# Fitting a minibinder to an Arm DNA-binding domain

This site poses a mixed chemical problem. Its helices expose oily side chains that favor burial, while the neighboring strands and loops carry lysines and arginines that favor water or an opposite charge. A binder must accommodate both on one folded surface.

The target is an Arm DNA-binding domain-containing protein from Flavobacteriales, possibly just one domain of it, and the binder is a helical miniprotein of 93 residues.

Target sequence: MLESSFGLTFFLKVPRKKSNLRYIYLRITVDGIPKETSTKRKWDITRWDQKAERAIGTKEDSKIINFFLTAIETKVNQYRNDLLYAEHSITSQKIIDFIMGRLVPKVKVLEEFLNHNNELRALVDVGEYAIGTHECKFR

Starting binder: SYLLLLVAMFFFSNDVEDITEEDIDFFVKLAKKDPKVYKSVLTAMNDYKEYLEEKLEELKDEKNKDEEKIEKTKKDIKIIKKHMKYFKEKMKQ

Backbone model:
Amino acid sequence: MLESSFGLTFFLKVPRKKSNLRYIYLRITVDGIPKETSTKRKWDITRWDQKAERAIGTKEDSKIINFFLTAIETKVNQYRNDLLYAEHSITSQKIIDFIMGRLVPKVKVLEEFLNHNNELRALVDVGEYAIGTHECKFR
Amino acid sequence: SYLLLLVAMFFFSNDVEDITEEDIDFFVKLAKKDPKVYKSVLTAMNDYKEYLEEKLEELKDEKNKDEEKIEKTKKDIKIIKKHMKYFKEKMKQ
């Protein structure tokens, strides 16, 4: 019987050239198969808590990066639950493909949504939408 | 703010080749109203460029070089540099 597992880890990848600024990576492991992707954001190793998998401190940049990481984690967990509910197979590659393609609608779609709805409320909603506007759902 | 999160999520979720001038125009509009957005967009683009440059060095050092990935990465570096230049030029207008 194969052991079923799911892991999600944020970490600072050791750079090829020595630097205190490292890229934040996401690792998704499903049934022992890891897949990694870069968030393309740098962070200072002296301001990182690997046990928490988060930036240290209450400065604005720490709060923003932590909110960003939490948003990714939430979307990953939502997608994983969707796969479980639909009785679809779960692989680390599926989860990586999802987050690389569906976390934020294109800016043009966002601009059209903002023009249709009030600016502030639409910006909050876009942070949680997959790709597309209301109209894109009916293509 | 949610705008700073939007910048971060956009550059995480999009391949460089899929970013358009219209996308950059949107960020120009926001950046003209909020200096924090301006700084965030520049930082995100520069971090992305440096990520691609480091990836290129890694690919060139591999024993069994993947020439297709090398050429794509070179192309992406050119594209992100073009986007950065376009953003800076539009901010001056």

All structures and outcomes here are computed, so even believable effects on binding remain unmeasured predictions. Every swap is made in the binder. Each variant is compared with the reference, the best design so far, and its swaps carry forward only if it becomes the new reference.

## Variant 1

What happens with glutamine in place of Tyr51?

Result: The variant is far inferior by the score. Tyr51, in the binder's third helix, rests against the target's Tyr23, Ser38 and Lys40, and its backbone hydrogen-bonds to Tyr23. With glutamine, no reliable complex is predicted. A flexible amide probably cannot replace the broad ring surface.

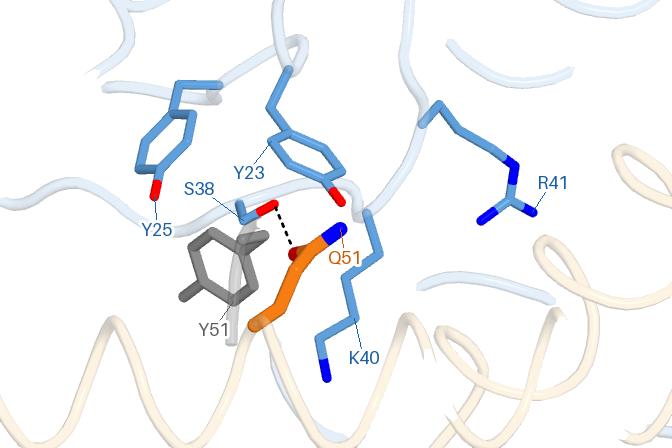
Glutamine in place of Tyr51 near target Tyr23, Ser38 and Lys40, with the old side chain gray, the new one orange and target residues blue. These views use one predicted model apiece and draw its polar contacts as dashes; the discussion ignores those that don't recur across predictions.

## Variant 2

How does glutamine in place of Glu54 fare?

Result: By the score, the two designs are about level. Glu54, also in the third helix, only grazes the target's Arg16, Tyr23 and Lys42, and glutamine still grazes Tyr23. The negative charge seems to contribute little in this design.

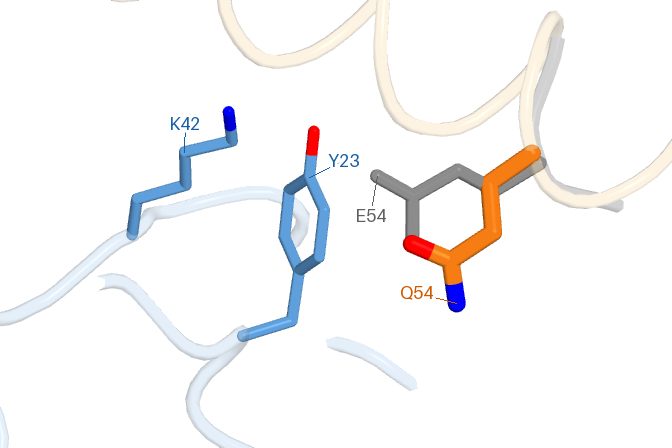
Glutamine in place of Glu54, with target Tyr23 and Lys42.

## Variant 3

What follows from glutamate in place of Tyr51?

Result: This variant proves far inferior by the score. Its placement on the target is uncertain. An acid might seem a good partner for the target's Lys40, but charge apparently cannot make up for the ring's packing.

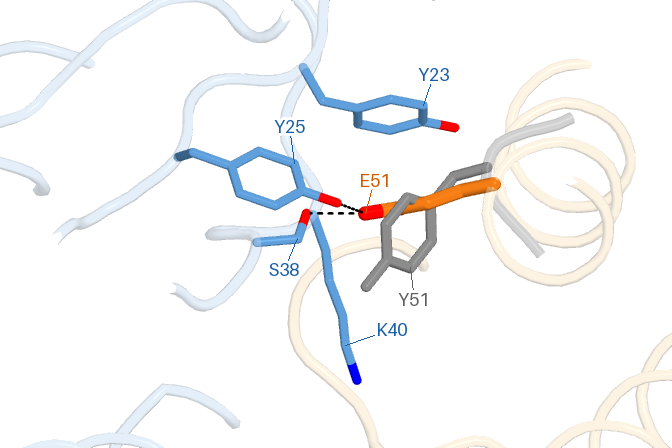
Glutamate in place of Tyr51, with target Tyr23, Tyr25, Ser38 and Lys40.

## Variant 4

What does glutamine in place of Phe12 do?

Result: The score marks it as far inferior. Phe12, in the first helix, sits among the target's Thr37, Thr39, Phe68, Ile72, Ile99, Met100 and Leu103. Glutamine yields no trustworthy arrangement, plausibly because this largely oily pocket offers a polar group little in return for shedding water.

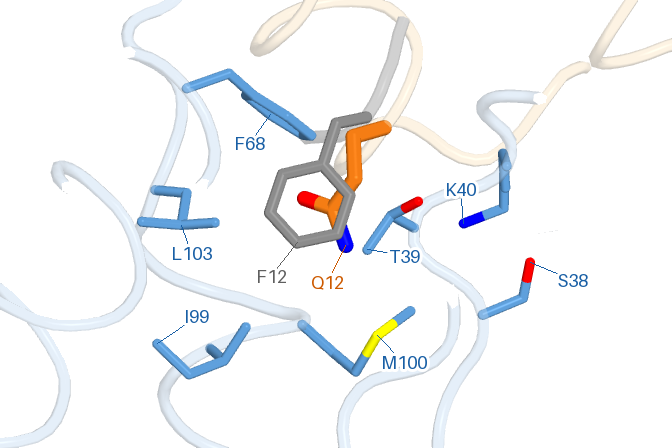
Glutamine in place of Phe12, with target Thr39, Phe68, Ile99, Met100 and Leu103.

## Variant 5

And arginine in place of Phe12?

Result: It too is far inferior by the score, with no dependable model of the complex. Arginine is large and has a flat end, but that end is charged. Bulk alone seems insufficient for this nonpolar pocket.

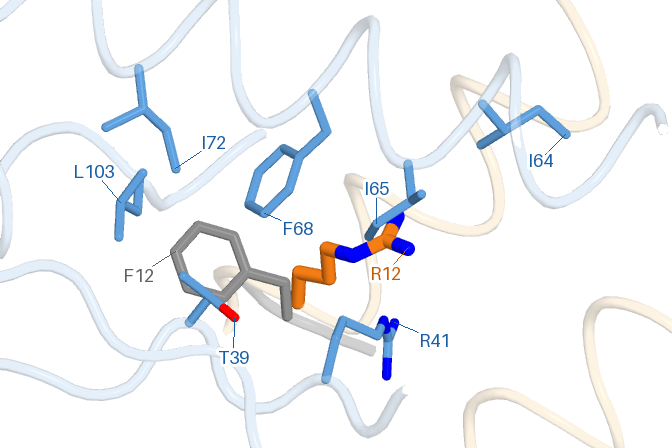
Arginine in place of Phe12, with target Thr39, Phe68, Ile72 and Leu103.

## Variant 6

What is the effect of leucine in place of Phe10?

Result: The variant is inferior by the score. Phe10, in the first helix, leans on the target's Val107, whereas leucine makes no lasting contact. Elsewhere, binder Ala44 meets target Arg41, and binder Lys36 loses its salt bridge to target Glu60. Leucine is still oily, so its shorter reach may be the trouble.

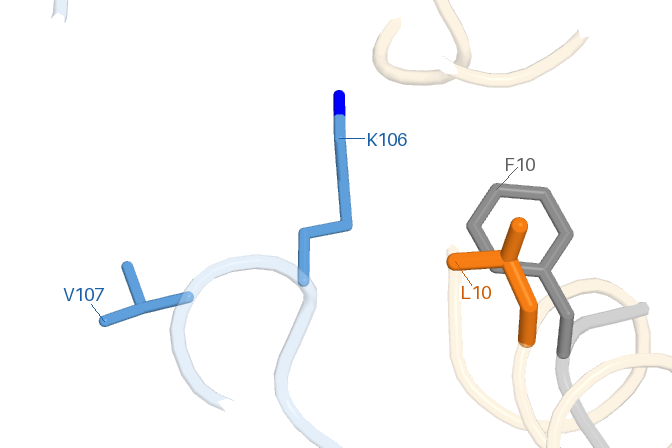
Leucine in place of Phe10, with target Lys106 and Val107.

## Variant 7

How does leucine in place of Tyr48 compare?

Result: Variant and reference are essentially tied by the score. Both side chains pack from the third helix against the target's Lys40. Lysine has a hydrocarbon stem, and leucine appears to cover it adequately without a ring or hydroxyl.

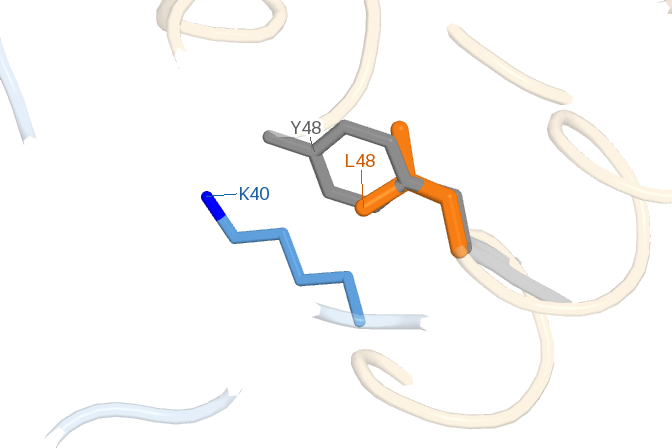
Leucine in place of Tyr48, with target Lys40.

## Variant 8

What comes of methionine in place of Phe11, together with glycine in place of Glu54?

Result: The pair is far inferior by the score. The binder has no convincing predicted position, although Phe11 only brushes the target's Lys40 and Glu54 is similarly peripheral. Those contacts do not explain the loss. Either swap might disturb the binder's own fold, but neither is tested alone.

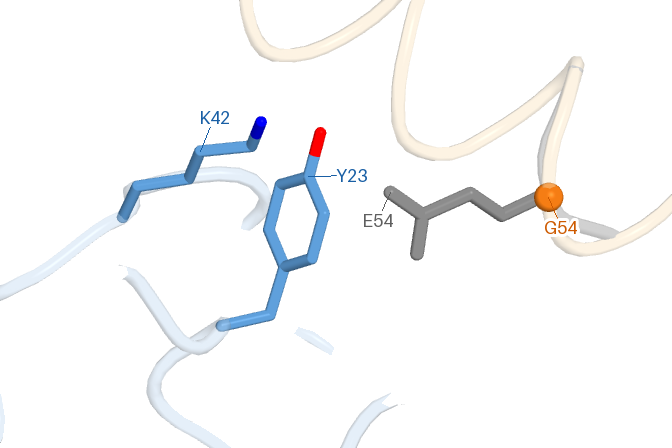
Glycine in place of Glu54, laid onto the reference's pose, with target Tyr23 and Lys42.

## Variant 9

What about leucine in place of Tyr51?

Result: By the score, this is far inferior. Again the complex cannot be modelled with confidence. With amide, acid and branched hydrocarbon all falling short, the likely need is tyrosine's size and flat shape against the target's strands. Its hydroxyl is not tested separately.

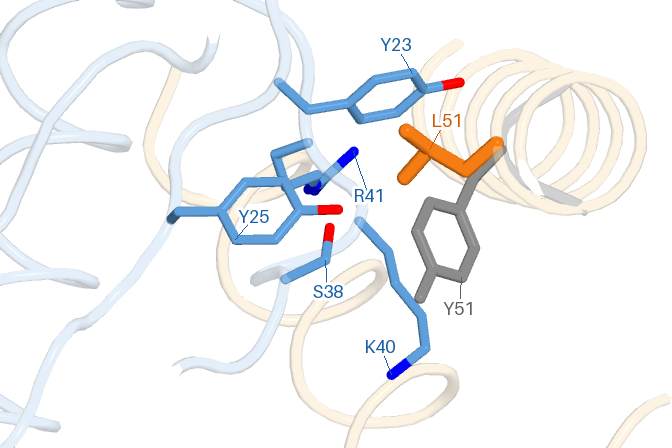
Leucine in place of Tyr51, laid onto the reference's pose, with target Tyr23, Ser38 and Lys40.

## Variant 10

What happens with aspartate in place of Phe12 and tyrosine in place of Asp47?

Result: The combination comes out far inferior by the score. No credible docking emerges. In the reference, Phe12 fills the oily pocket, while Asp47, in the third helix, hydrogen-bonds to the target's Tyr23 and the backbone of its Lys42. A charge at position 12 could be enough to explain the outcome, so the effect of tyrosine at 47 remains unknown.

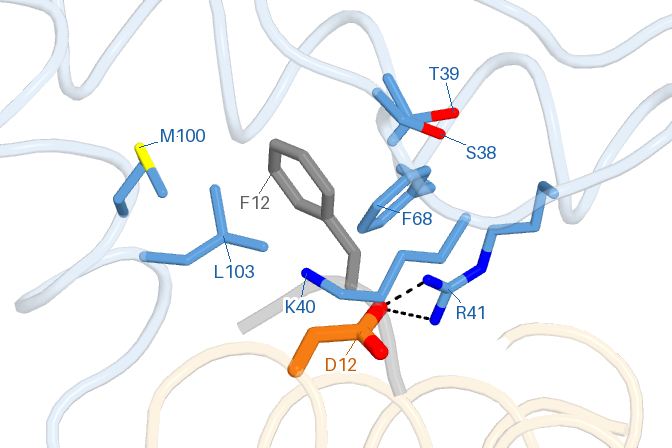
Aspartate in place of Phe12, with target Thr39, Phe68, Met100 and Leu103.

## Variant 11

How does isoleucine in place of Glu50 perform?

Result: There is little to choose between them by the score. Glu50, in the third helix, forms a salt bridge with the target's Lys42, while isoleucine merely skims target Tyr23. Binder Ser13 and Glu54 gain contacts with target Leu103 and Tyr23, respectively, and binder Leu4, Lys36 and Asp47 each lose an interaction. The bridge to Lys42 looks dispensable, though these shifts may mask a cost.

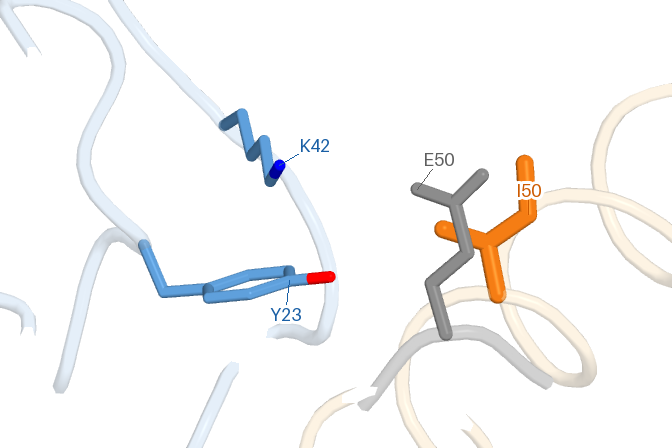
Isoleucine in place of Glu50, with target Tyr23 and Lys42.

## Variant 12

What results from phenylalanine in place of Leu5, plus lysine in place of Glu58?

Result: Together they are inferior by the score. In the first helix, the new ring keeps Leu5's contacts with the target's Phe67 and Phe68 and adds Ala71. In the third, Glu58's packing on target Arg16 gives way to a lysine close to target Lys13. Repulsion between these positive charges is a reasonable suspect, but the swaps are not separated.

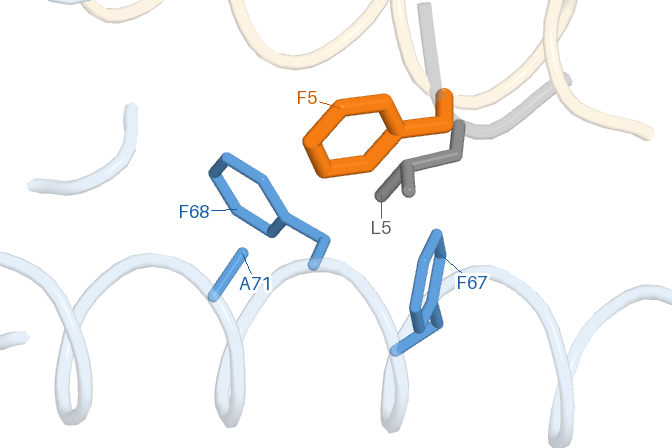
Phenylalanine in place of Leu5, with target Phe67, Phe68 and Ala71.

## Variant 13

What does glycine in place of Glu50 bring?

Result: This variant is superior by the score and becomes the reference. The salt bridge to the target's Lys42 disappears, and glycine hardly reaches target Tyr23, but binder Glu58 gains a salt bridge to target Lys13. Isoleucine gives up the same bridge without improving, so losing the acid is probably not the whole explanation. Having no side chain may let the helix settle differently, despite glycine's usual cost to helix stability.

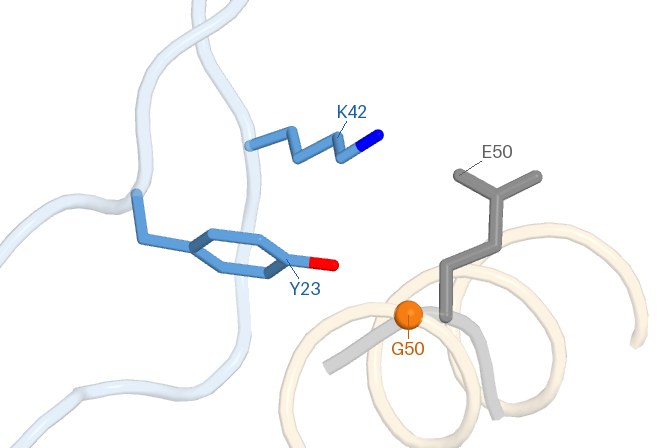
Glycine in place of Glu50, with target Tyr23 and Lys42.

## Variant 14

How do leucine in place of Phe11 and arginine in place of Glu54 fare together?

Result: Against the new reference, they are far inferior by the score. No reliable binding geometry is predicted. Phe11 has only a glancing contact with the target's Lys40, as Glu54 has with its Pro15, Arg16 and Tyr23. Arginine could be repelled by this basic region, or Phe11 could support the binder's fold. Both variants altering Phe11 also alter Glu54, leaving the cause open.

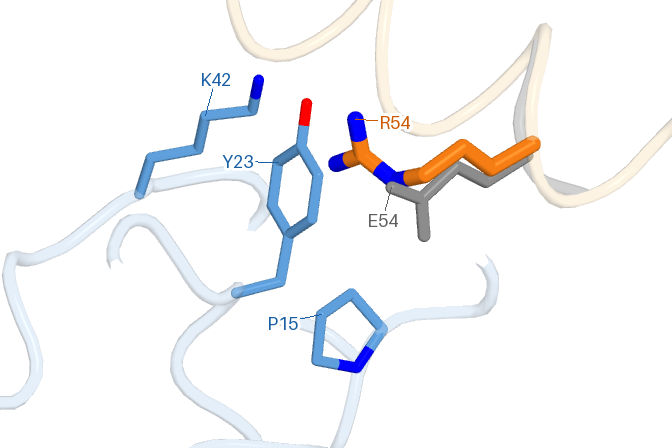
Arginine in place of Glu54, laid onto the reference's pose, with target Pro15, Tyr23 and Lys42.

## Variant 15

What is the outcome of isoleucine in place of Leu5 with leucine in place of Lys36?

Result: The score is about unchanged. Isoleucine keeps the contact with the target's Phe67 but loses Phe68, and leucine in the third helix gives up Lys36's salt bridge to target Glu60. Meanwhile, binder Phe12 adds contacts with target Thr37 and Ser38. The lost interactions may be minor, or the gains may offset them.

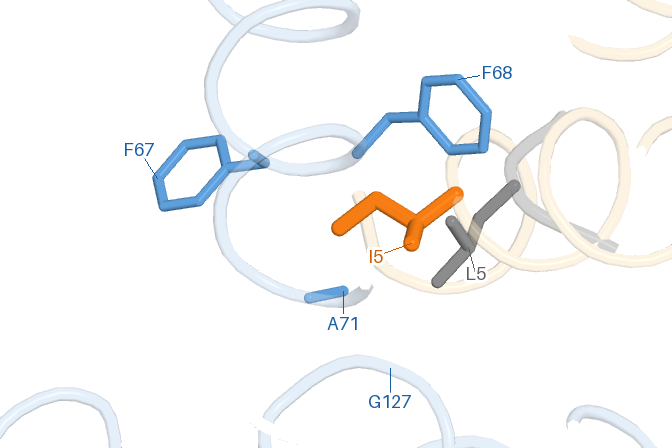
Isoleucine in place of Leu5, with target Phe67, Phe68 and Ala71.

## Variant 16

What follows from glutamine in place of Phe26 and threonine in place of Asp47?

Result: By the score, the variant is far inferior. Its predicted placement is unreliable. In the reference, Phe26 in the second helix covers the target's Val107, Leu110, Glu111 and Leu114. Asp47 has its hydrogen bonds and now also a salt bridge to target Arg41. Removing either the oily cover or the charge pair could be costly, and their shares are unknown.

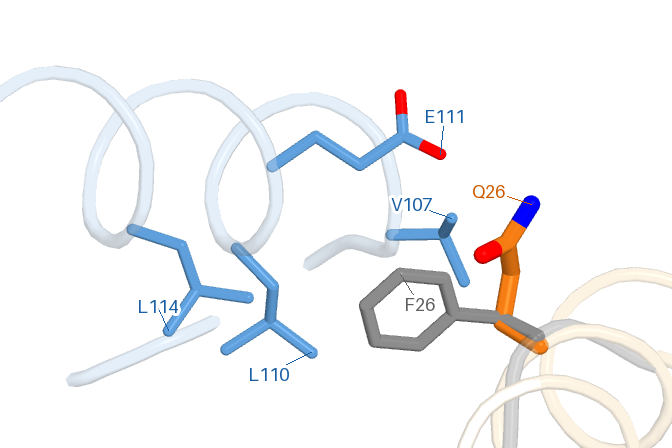
Glutamine in place of Phe26, laid onto the reference's pose, with target Val107, Leu110, Glu111 and Leu114.

## Variant 17

What happens with phenylalanine in place of Tyr2 and aspartate in place of Asn14?

Result: The pair is superior by the score, and both swaps are kept. At the start of the first helix, Tyr2 lies against the target's Phe67, whereas phenylalanine lies against its Phe113. Position 14, in a loop, has no persistent target contact before or after. Binder Leu6 and Phe10 gain packing on target Val104, and binder Asp23 gains a salt bridge to target Arg102. Losing the hydroxyl may ease burial, and the added acid may suit a basic target, but neither swap can be credited alone.

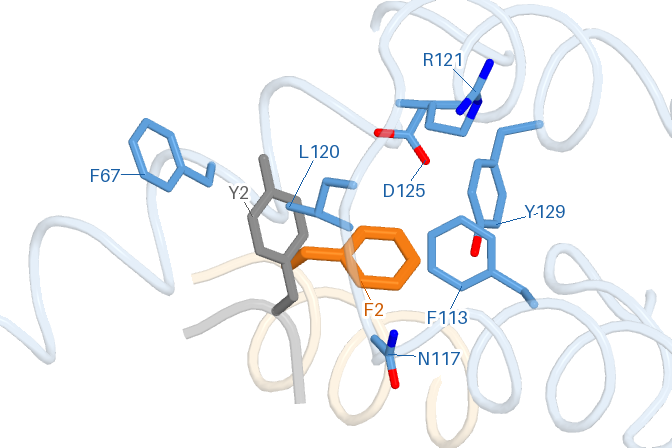
Phenylalanine in place of Tyr2, with target Phe67, Phe113, Asn117 and Leu120.

## The final design

Variant 17 is the best overall. It carries phenylalanine in place of Tyr2, aspartate in place of Asn14 and glycine in place of Glu50. It is far superior to the start by the score, and its interface is predicted with confidence.

Final binder: SFLLLLVAMFFFSDDVEDITEEDIDFFVKLAKKDPKVYKSVLTAMNDYKGYLEEKLEELKDEKNKDEEKIEKTKKDIKIIKKHMKYFKEKMKQ

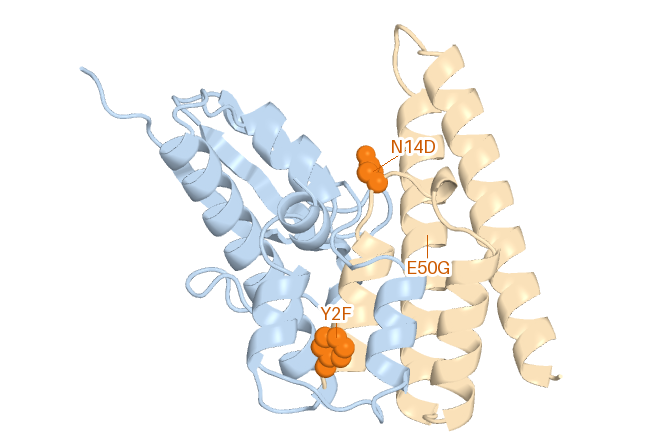
The whole final complex, with the target pale blue, the binder pale orange and side chains that differ from the start as orange spheres.

## What this target wants

The predictions favor two aromatic anchors on the binder. Phe12 fills the pocket around target Phe68, Ile72, Ile99, Met100 and Leu103, and Tyr51 lies across target Tyr23, Ser38 and Lys40. They also favor phenylalanine over leucine at position 10. Binder Phe26 covers the oily patch around target Val107 and Leu114 and seems worth keeping, though it is never swapped alone.

Around these anchors, the favored design sets acids against the target's bases: binder Asp23 with Arg102, Asp47 with Arg41, Glu58 with Lys13, and Glu57 and Asp61 with Arg16. Not every salt bridge is needed, since binder position 50 does best as glycine among the residues tried. Position 48 accepts leucine, and position 54 accepts glutamine.

The predictions argue against polar or charged side chains at binder position 12 and against replacing the ring at 51. More tentatively, because the evidence comes from paired swaps, they favor keeping Phe11 and Asp47 and avoiding positive charges at 54 and 58, near the target's basic loop.